The starting design was a 125-residue nanobody modelled against bacterial 2-amino-4-hydroxy-6-hydroxymethyldihydropteridine pyrophosphokinase. Nothing was measured: all structures and binding effects were computational predictions.

Target: MPVVYLGIGSNLGIREDNCLMAISLLEENGLKITKRSAMHETTPWGVRDQPKFINMAIEAETDISPLELLLLIKKIEGDMGRQPAVKWGPRVIDIDILLYGDMLLCEADLTIPHPLMQEREFVLRALSEIAPDIMHPVLGKTMKELFDAIAAVPEGQRGKK

Starting design: EVQLVESGGGVVQPGRSLRLSCAASGFTISDYSMHWVRQAPGKGLEWIGNIAWTGIIIYNPSLKSLVTISRDDSTNTLYLQMNSLRAEDTAIYYCARAPRGDGFSHRLFELFDYWGKGTLVTVSS

Co-folded model of the target and the binder:
Amino acid sequence: MPVVYLGIGSNLGIREDNCLMAISLLEENGLKITKRSAMHETTPWGVRDQPKFINMAIEAETDISPLELLLLIKKIEGDMGRQPAVKWGPRVIDIDILLYGDMLLCEADLTIPHPLMQEREFVLRALSEIAPDIMHPVLGKTMKELFDAIAAVPEGQRGKK
Amino acid sequence: EVQLVESGGGVVQPGRSLRLSCAASGFTISDYSMHWVRQAPGKGLEWIGNIAWTGIIIYNPSLKSLVTISRDDSTNTLYLQMNSLRAEDTAIYYCARAPRGDGFSHRLFELFDYWGKGTLVTVSS
Repeated sequence: MPVVYLGIGSNLGIREDNCLMAISLLEENGLKITKRSAMHETTPWGVRDQPKFINMAIEAETDISPLELLLLIKKIEGDMGRQPAVKWGPRVIDIDILLYGDMLLCEADLTIPHPLMQEREFVLRALSEIAPDIMHPVLGKTMKELFDAIAAVPEGQRGKK
Repeated sequence: EVQLVESGGGVVQPGRSLRLSCAASGFTISDYSMHWVRQAPGKGLEWIGNIAWTGIIIYNPSLKSLVTISRDDSTNTLYLQMNSLRAEDTAIYYCARAPRGDGFSHRLFELFDYWGKGTLVTVSS
């Protein structure tokens, strides 16, 4: 069965419980969760002030296709009450496909590897916890190598202030 | 006000090269992940690639040999070099900005908080 990596985040409601609920719903729909990162609180970057995110990553085994997995994710997000109120606004839950084995996919609704994973510290931190030696199939670098490179950038150069 | 303006499109013959520009204003282009996306007539959006705020560039694997993304920080401009153009490269080409954040992202085309209006490239003999 293919091994997949999902990002899970929440910045609305009881954030930790939302992430755990998303994991439960994924399991109920046939994903075998094999690893979970710690939950990390992060500060959103964007146009408007928002509550802080709780973010994590999981490793799972599944036999459904990437597009079927995307449809399942959209269903879970809808069932959990994700509302399209304001673009870039707070979310009860976000579930993103980061990697699907070593697959390369570019469809209208789905790009694998996730095109921003290599530049998002919280993603790389979470993946380094559960799968430090997994290679990014395009960049040819491990999750740990990508995380170490981005974490070495001084905070002022990251534009946080 | 954030603004993205593409230019450099037009009619070109098959086999030729073309460079598109995306002039950005209202923000510093190197602070963000910048993306090229295209839409052929009657088709959905196709991601071409990006240049991250880190400087790392990733391409759609099916287009990697045909395109080069770069940016010029001194002119705040994003570029797309396209080589060996074919009829299937006829499309409206957009540049787009992804927000830079420490939170989890959305799905690909839902990620972009600003889009240009696009520039049309027509490849015809």

With each chain numbered sequentially, binder Ser33, Asn50 and Trp53 hydrogen-bonded to target Glu119. In CDR3, Phe104 lay against target Phe122 and Val123, and Arg107 formed a salt bridge with target Glu77. Each step modified the reference, the best design so far. Below, substituted residues are the binder's and their contact partners the target's.

Step 1 made F104V and S105I. Phe104 had touched Gly7, Ile8, Asn55, Phe122 and Val123, while Ser105 grazed Asp96 and His114. The variant was predicted to bind about as tightly as the reference and was not kept. Val104 met Phe53 and Asp94, while Ile105 reached Met117 and Val123, perhaps compensating for the lost ring.

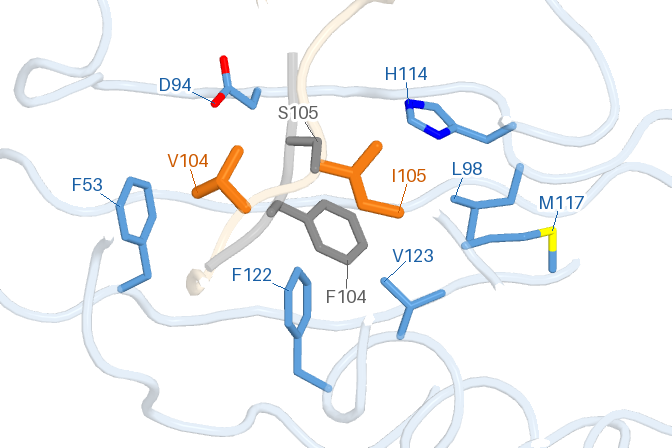
F104V and S105I (old side chains gray, new orange) with target Phe53, Asp94 and Val123 (blue). Only one of the repeated predictions is pictured each time, with dashes for its possible hydrogen bonds; a bond that most other predictions lack is treated as absent in the text.

Step 2 made H106N and L111Y. His106 had brushed Asp96 and His114, and Leu111 touched Leu116. In the model, the binder performed much like the reference, which stayed. Asn106 hydrogen-bonded to the Ile97 backbone and Tyr111 to Arg120, possibly only repaying the cost of burying polar groups.

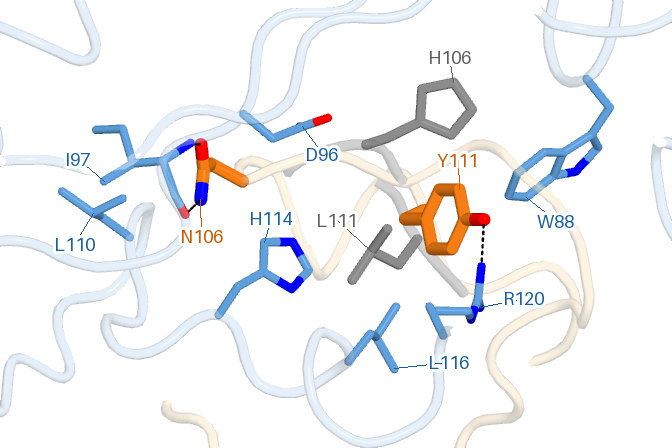
H106N and L111Y with target Ile97 and Arg120, the old binder overlaid on the new pose.

Step 3 paired P99L with H106W. Pro99 had contacted Trp88 and Arg120, and His106 was scarcely engaged. Interaction was predicted to be disfavoured. Leu99 met Trp45 and Trp106 met Leu70, but the Arg120 backbone hydrogen bond from position 99 vanished and binder Phe104 left Phe122 and Val123, probably outweighing those gains.

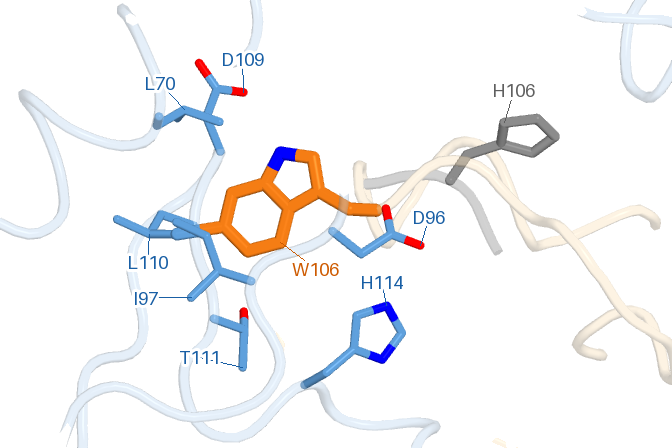
H106W with target Leu70, Asp96 and His114.

Step 4 made G103L and F104L. Gly103 had skimmed Phe53, Arg120 and Phe122, while Phe104 rested on Phe122 and Val123. Per the model, the pair probably boosted affinity, and it became the reference. Leu103 packed against Phe53 and Trp88, its backbone bonding to Arg120. Leu104 kept Phe122 and Val123 and gained Asp96, His114 and Leu116. The leucines together plausibly filled this largely nonpolar surface better.

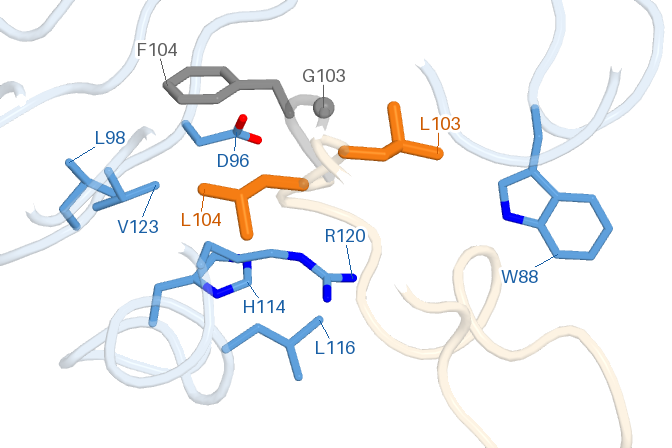
G103L and F104L with target Trp88, His114 and Val123, the old binder overlaid on the new pose.

Step 5 combined W53Y and S105T. Trp53 had covered Glu119, Ile150 and Val153, and the Ser105 backbone bonded to His114. The variant was predicted to bind less tightly than the reference. Both positions kept their hydrogen bonds, but the smaller Tyr53 lost Ile150 and Val153, and binder Leu104 left Phe122 and Val123. Reduced hydrophobic packing was the likely cost.

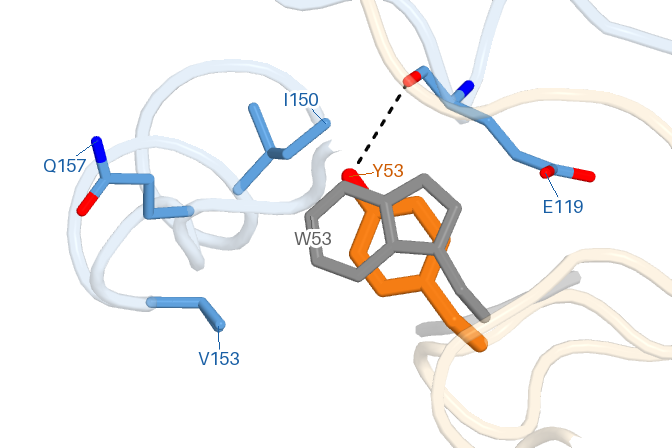
W53Y with target Glu119, Ile150 and Val153.

Step 6 made E110D and L111P. The Glu110 backbone had bonded to Lys87, and Leu111 lay against Trp88 and Leu116. The modelled binder fell far short of the reference. It could not be placed reliably, so no contacts explained the result, though proline may have distorted the loop.

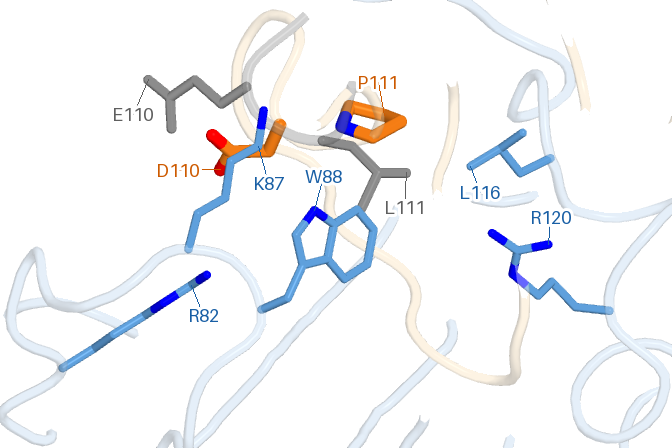
E110D and L111P with target Lys87, Trp88 and Leu116.

Step 7 paired T54V with P99D. Thr54 had grazed Ile150, while Pro99 touched Trp88 and bonded through its backbone to Arg120. Interaction was computed to be disfavoured. Val54 remained peripheral and Asp99 kept proline's contacts without finding a salt bridge. Binder Asn50 lost its hydrogen bond to Glu119, which may have contributed.

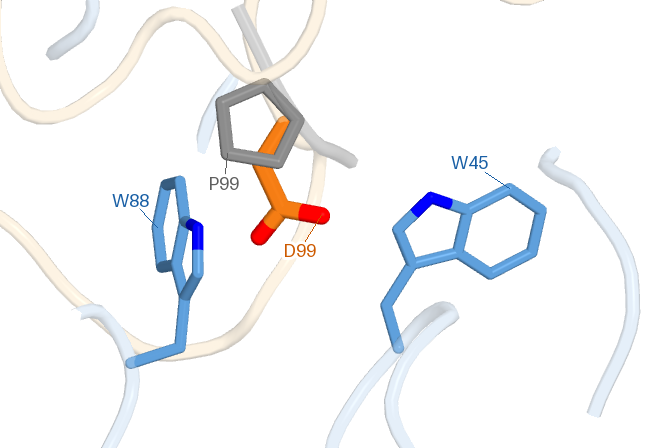
P99D with target Trp45 and Trp88.

Step 8 made R100F and H106Q. Arg100 had touched Trp45 and Arg158 and bonded to the Gln157 backbone; His106 touched Leu70 and Lys74 and bonded to Glu77 and Asp96. Per the model, the pair probably lowered affinity. Phe100 contacted Trp45 and Gly159, and Gln106 bonded to the Ile97 backbone. Losing the Gln157 and Glu77 bonds, and binder Trp53's bond to Glu119, apparently mattered more.

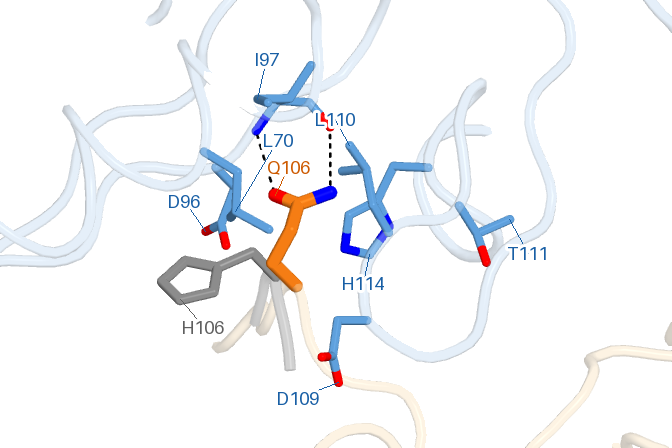
H106Q with target Leu70, Asp96 and Ile97.

Step 9 combined R100L and L104W. Arg100 had engaged Trp45, Gln157 and Arg158, and Leu104 sat among His114, Leu116, Phe122 and Val123. The variant was predicted to bind far less tightly. Trp104 added Leu98, Arg120 and a hydrogen bond to Asp96, but Leu100 lost Gln157 and Arg158, and binder Asp102 left Thr43. The bulky ring may have gained contacts at its neighbours' expense.

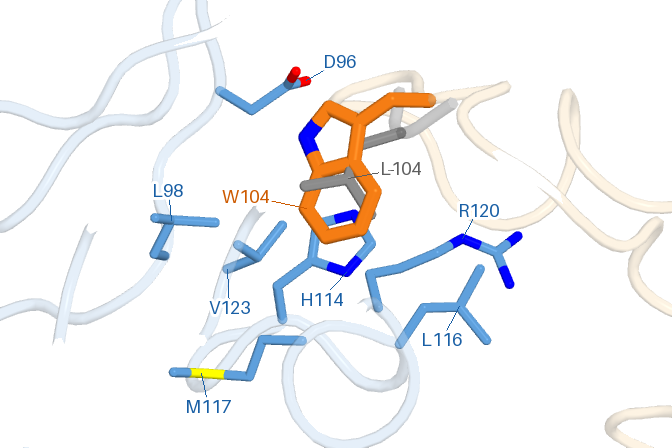
L104W with target Asp96, Leu98 and Arg120.

Step 10 made T54F and G101V. Thr54 had only brushed Ile150, and the Gly101 backbone bonded to Arg120. The modelled binder greatly underperformed the reference. Val101 added Trp45 and Phe54 settled on Glu119 and Ile150, while binder Ala52 and Trp53 lost Glu119, suggesting that added bulk displaced them.

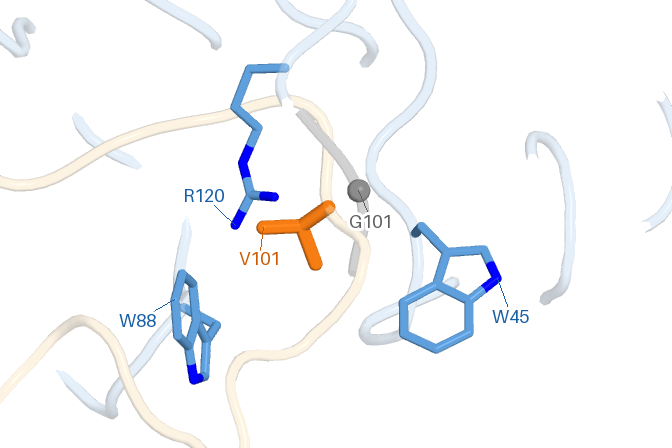
G101V with target Trp45, Trp88 and Arg120.

Step 11 paired H106Y with F112E. His106 had contacted Leu70, Lys74, Glu77 and Asp96, and the Phe112 backbone bonded to Lys87. Interaction was predicted to be strongly disfavoured. No trustworthy arrangement emerged, leaving crowding by tyrosine or loss of phenylalanine's support for the loop as conjectures.

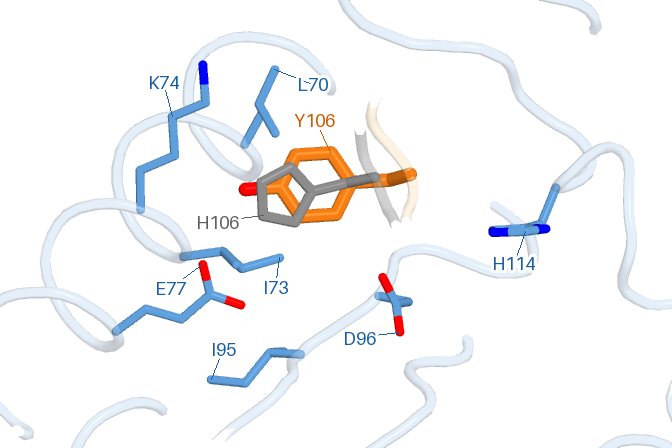
H106Y with target Leu70, Lys74 and Glu77.

Step 12 made T54M and L104V. Thr54 had skimmed Ile150, and Leu104 occupied the patch around His114 and Phe122. Per the model, the pair probably lowered affinity. Met54 touched Glu119 and Ile150. Val104 moved to Trp88 and Arg91 while binder Leu103 took over Asp96 and His114, apparently a poorer arrangement, since binder Asp102 lost its bond to Thr43.

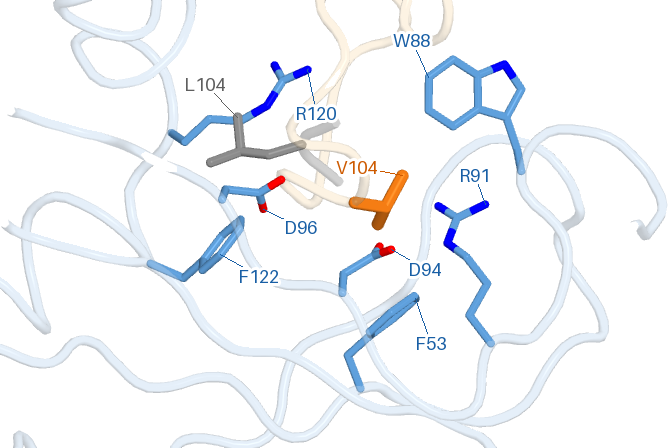
L104V with target Trp88, Arg91 and Phe122.

Step 13 combined P99E and L104N. Pro99 had contacted Trp88 and Arg120, and Leu104 filled that same patch. The variant was expected to bind far less tightly. Glu99 kept proline's contacts, but Asn104 moved to Trp88 and Arg91, and binder Trp47 lost Thr111 and Pro115. A small polar residue probably could not replace leucine as an anchor.

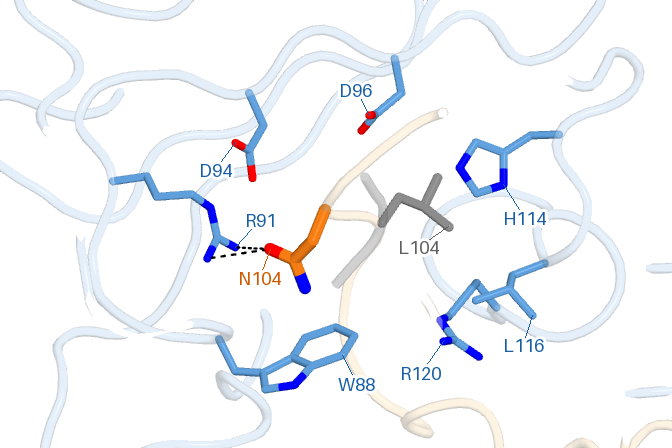
L104N with target Trp88, Arg91 and His114.

Step 14 made R100V and H106K. Arg100 had bonded to Gln157, and His106 to Glu77 and Asp96. The binder's computed performance lay far below the reference. Lys106 formed salt bridges with Glu77 and Asp96 but approached the positive Arg82, and Val100 lost Gln157 and Arg158. Repulsion and lost contacts may have outweighed the new ion pairs.

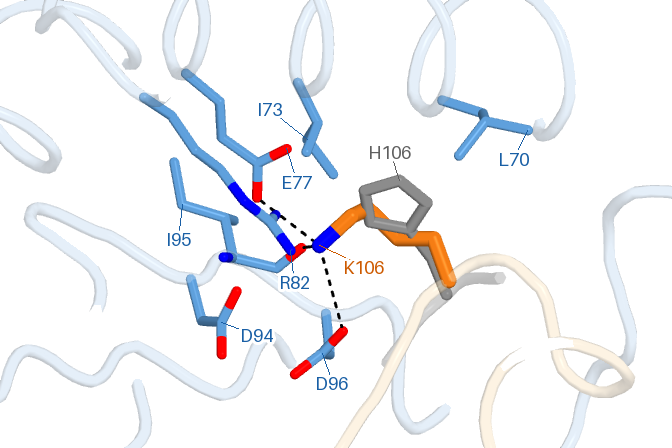
H106K with target Glu77, Arg82 and Asp96.

Step 15 paired R100Y with L111Y. Arg100 had engaged Trp45, Gln157 and Arg158, and Leu111 touched Trp88 and Leu116. Interaction was predicted to be heavily disfavoured. Tyr100 touched Trp45 and Gly159, and Tyr111 shifted to His114 and Pro115. Every Arg100 replacement so far had lost Gln157 and Arg158, a plausible shared cause, though none was tested alone.

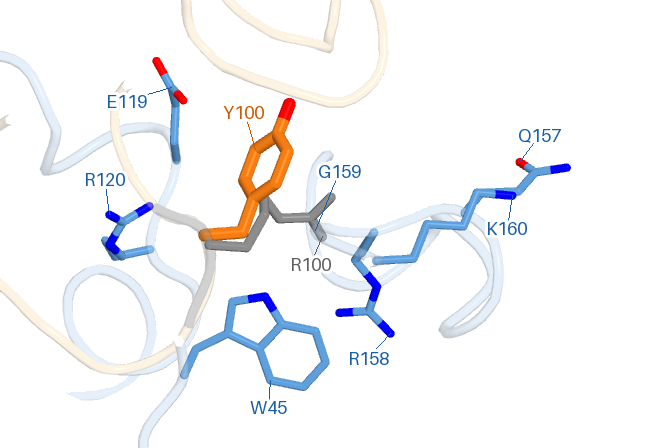
R100Y with target Trp45, Gln157 and Arg158.

Step 16 made P99D and S105T. Pro99 had contacted Trp88 and Arg120, and the Ser105 backbone bonded to His114. Per the model, the pair probably boosted affinity, and it became the reference. Both backbone hydrogen bonds survived, Asp99 formed a salt bridge with Arg48, and binder Asp102 gained a bond to Asn55. The bridge, absent in step 7, plausibly helped. Each substitution had fared worse with another partner, so neither earned sole credit.

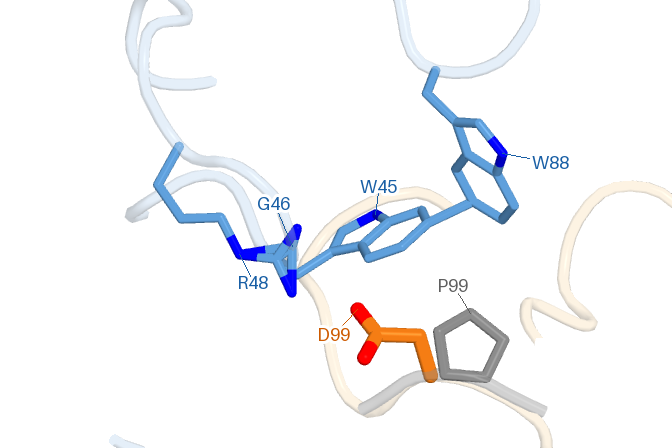
P99D with target Trp45, Arg48 and Trp88.

The best design carried P99D, G103L, F104L and S105T, and was predicted to bind far better than the start, with a confidently modelled interface.

Final design: EVQLVESGGGVVQPGRSLRLSCAASGFTISDYSMHWVRQAPGKGLEWIGNIAWTGIIIYNPSLKSLVTISRDDSTNTLYLQMNSLRAEDTAIYYCARADRGDLLTHRLFELFDYWGKGTLVTVSS

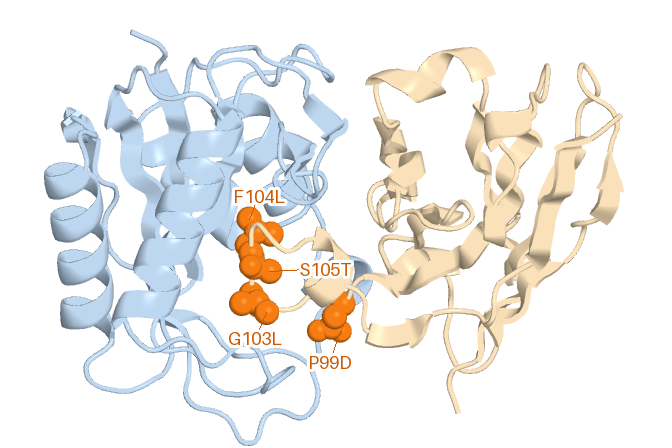
The final complex, with the target pale blue, the binder pale orange and the changed side chains as orange spheres.

The predictions favoured a binder with medium-sized hydrophobic side chains at CDR3 positions 103 and 104, here leucines against target Phe53, His114 and Phe122. Around them they favoured an aspartate at 99 within reach of target Arg48, accompanied by threonine at 105, and retention of binder Arg100 near target Arg158, His106 near target Glu77 and Leu111 on target Leu116. Binder Ser33, Asn50 and the large aromatic Trp53 supplied a second anchor around target Glu119. As far as paired substitutions could show, they disfavoured larger hydrophobic residues at 54, hydrophobic replacements at 100, smaller or much bulkier residues in place of leucine at 104, proline at 111, and new contacts gained at the expense of either anchor.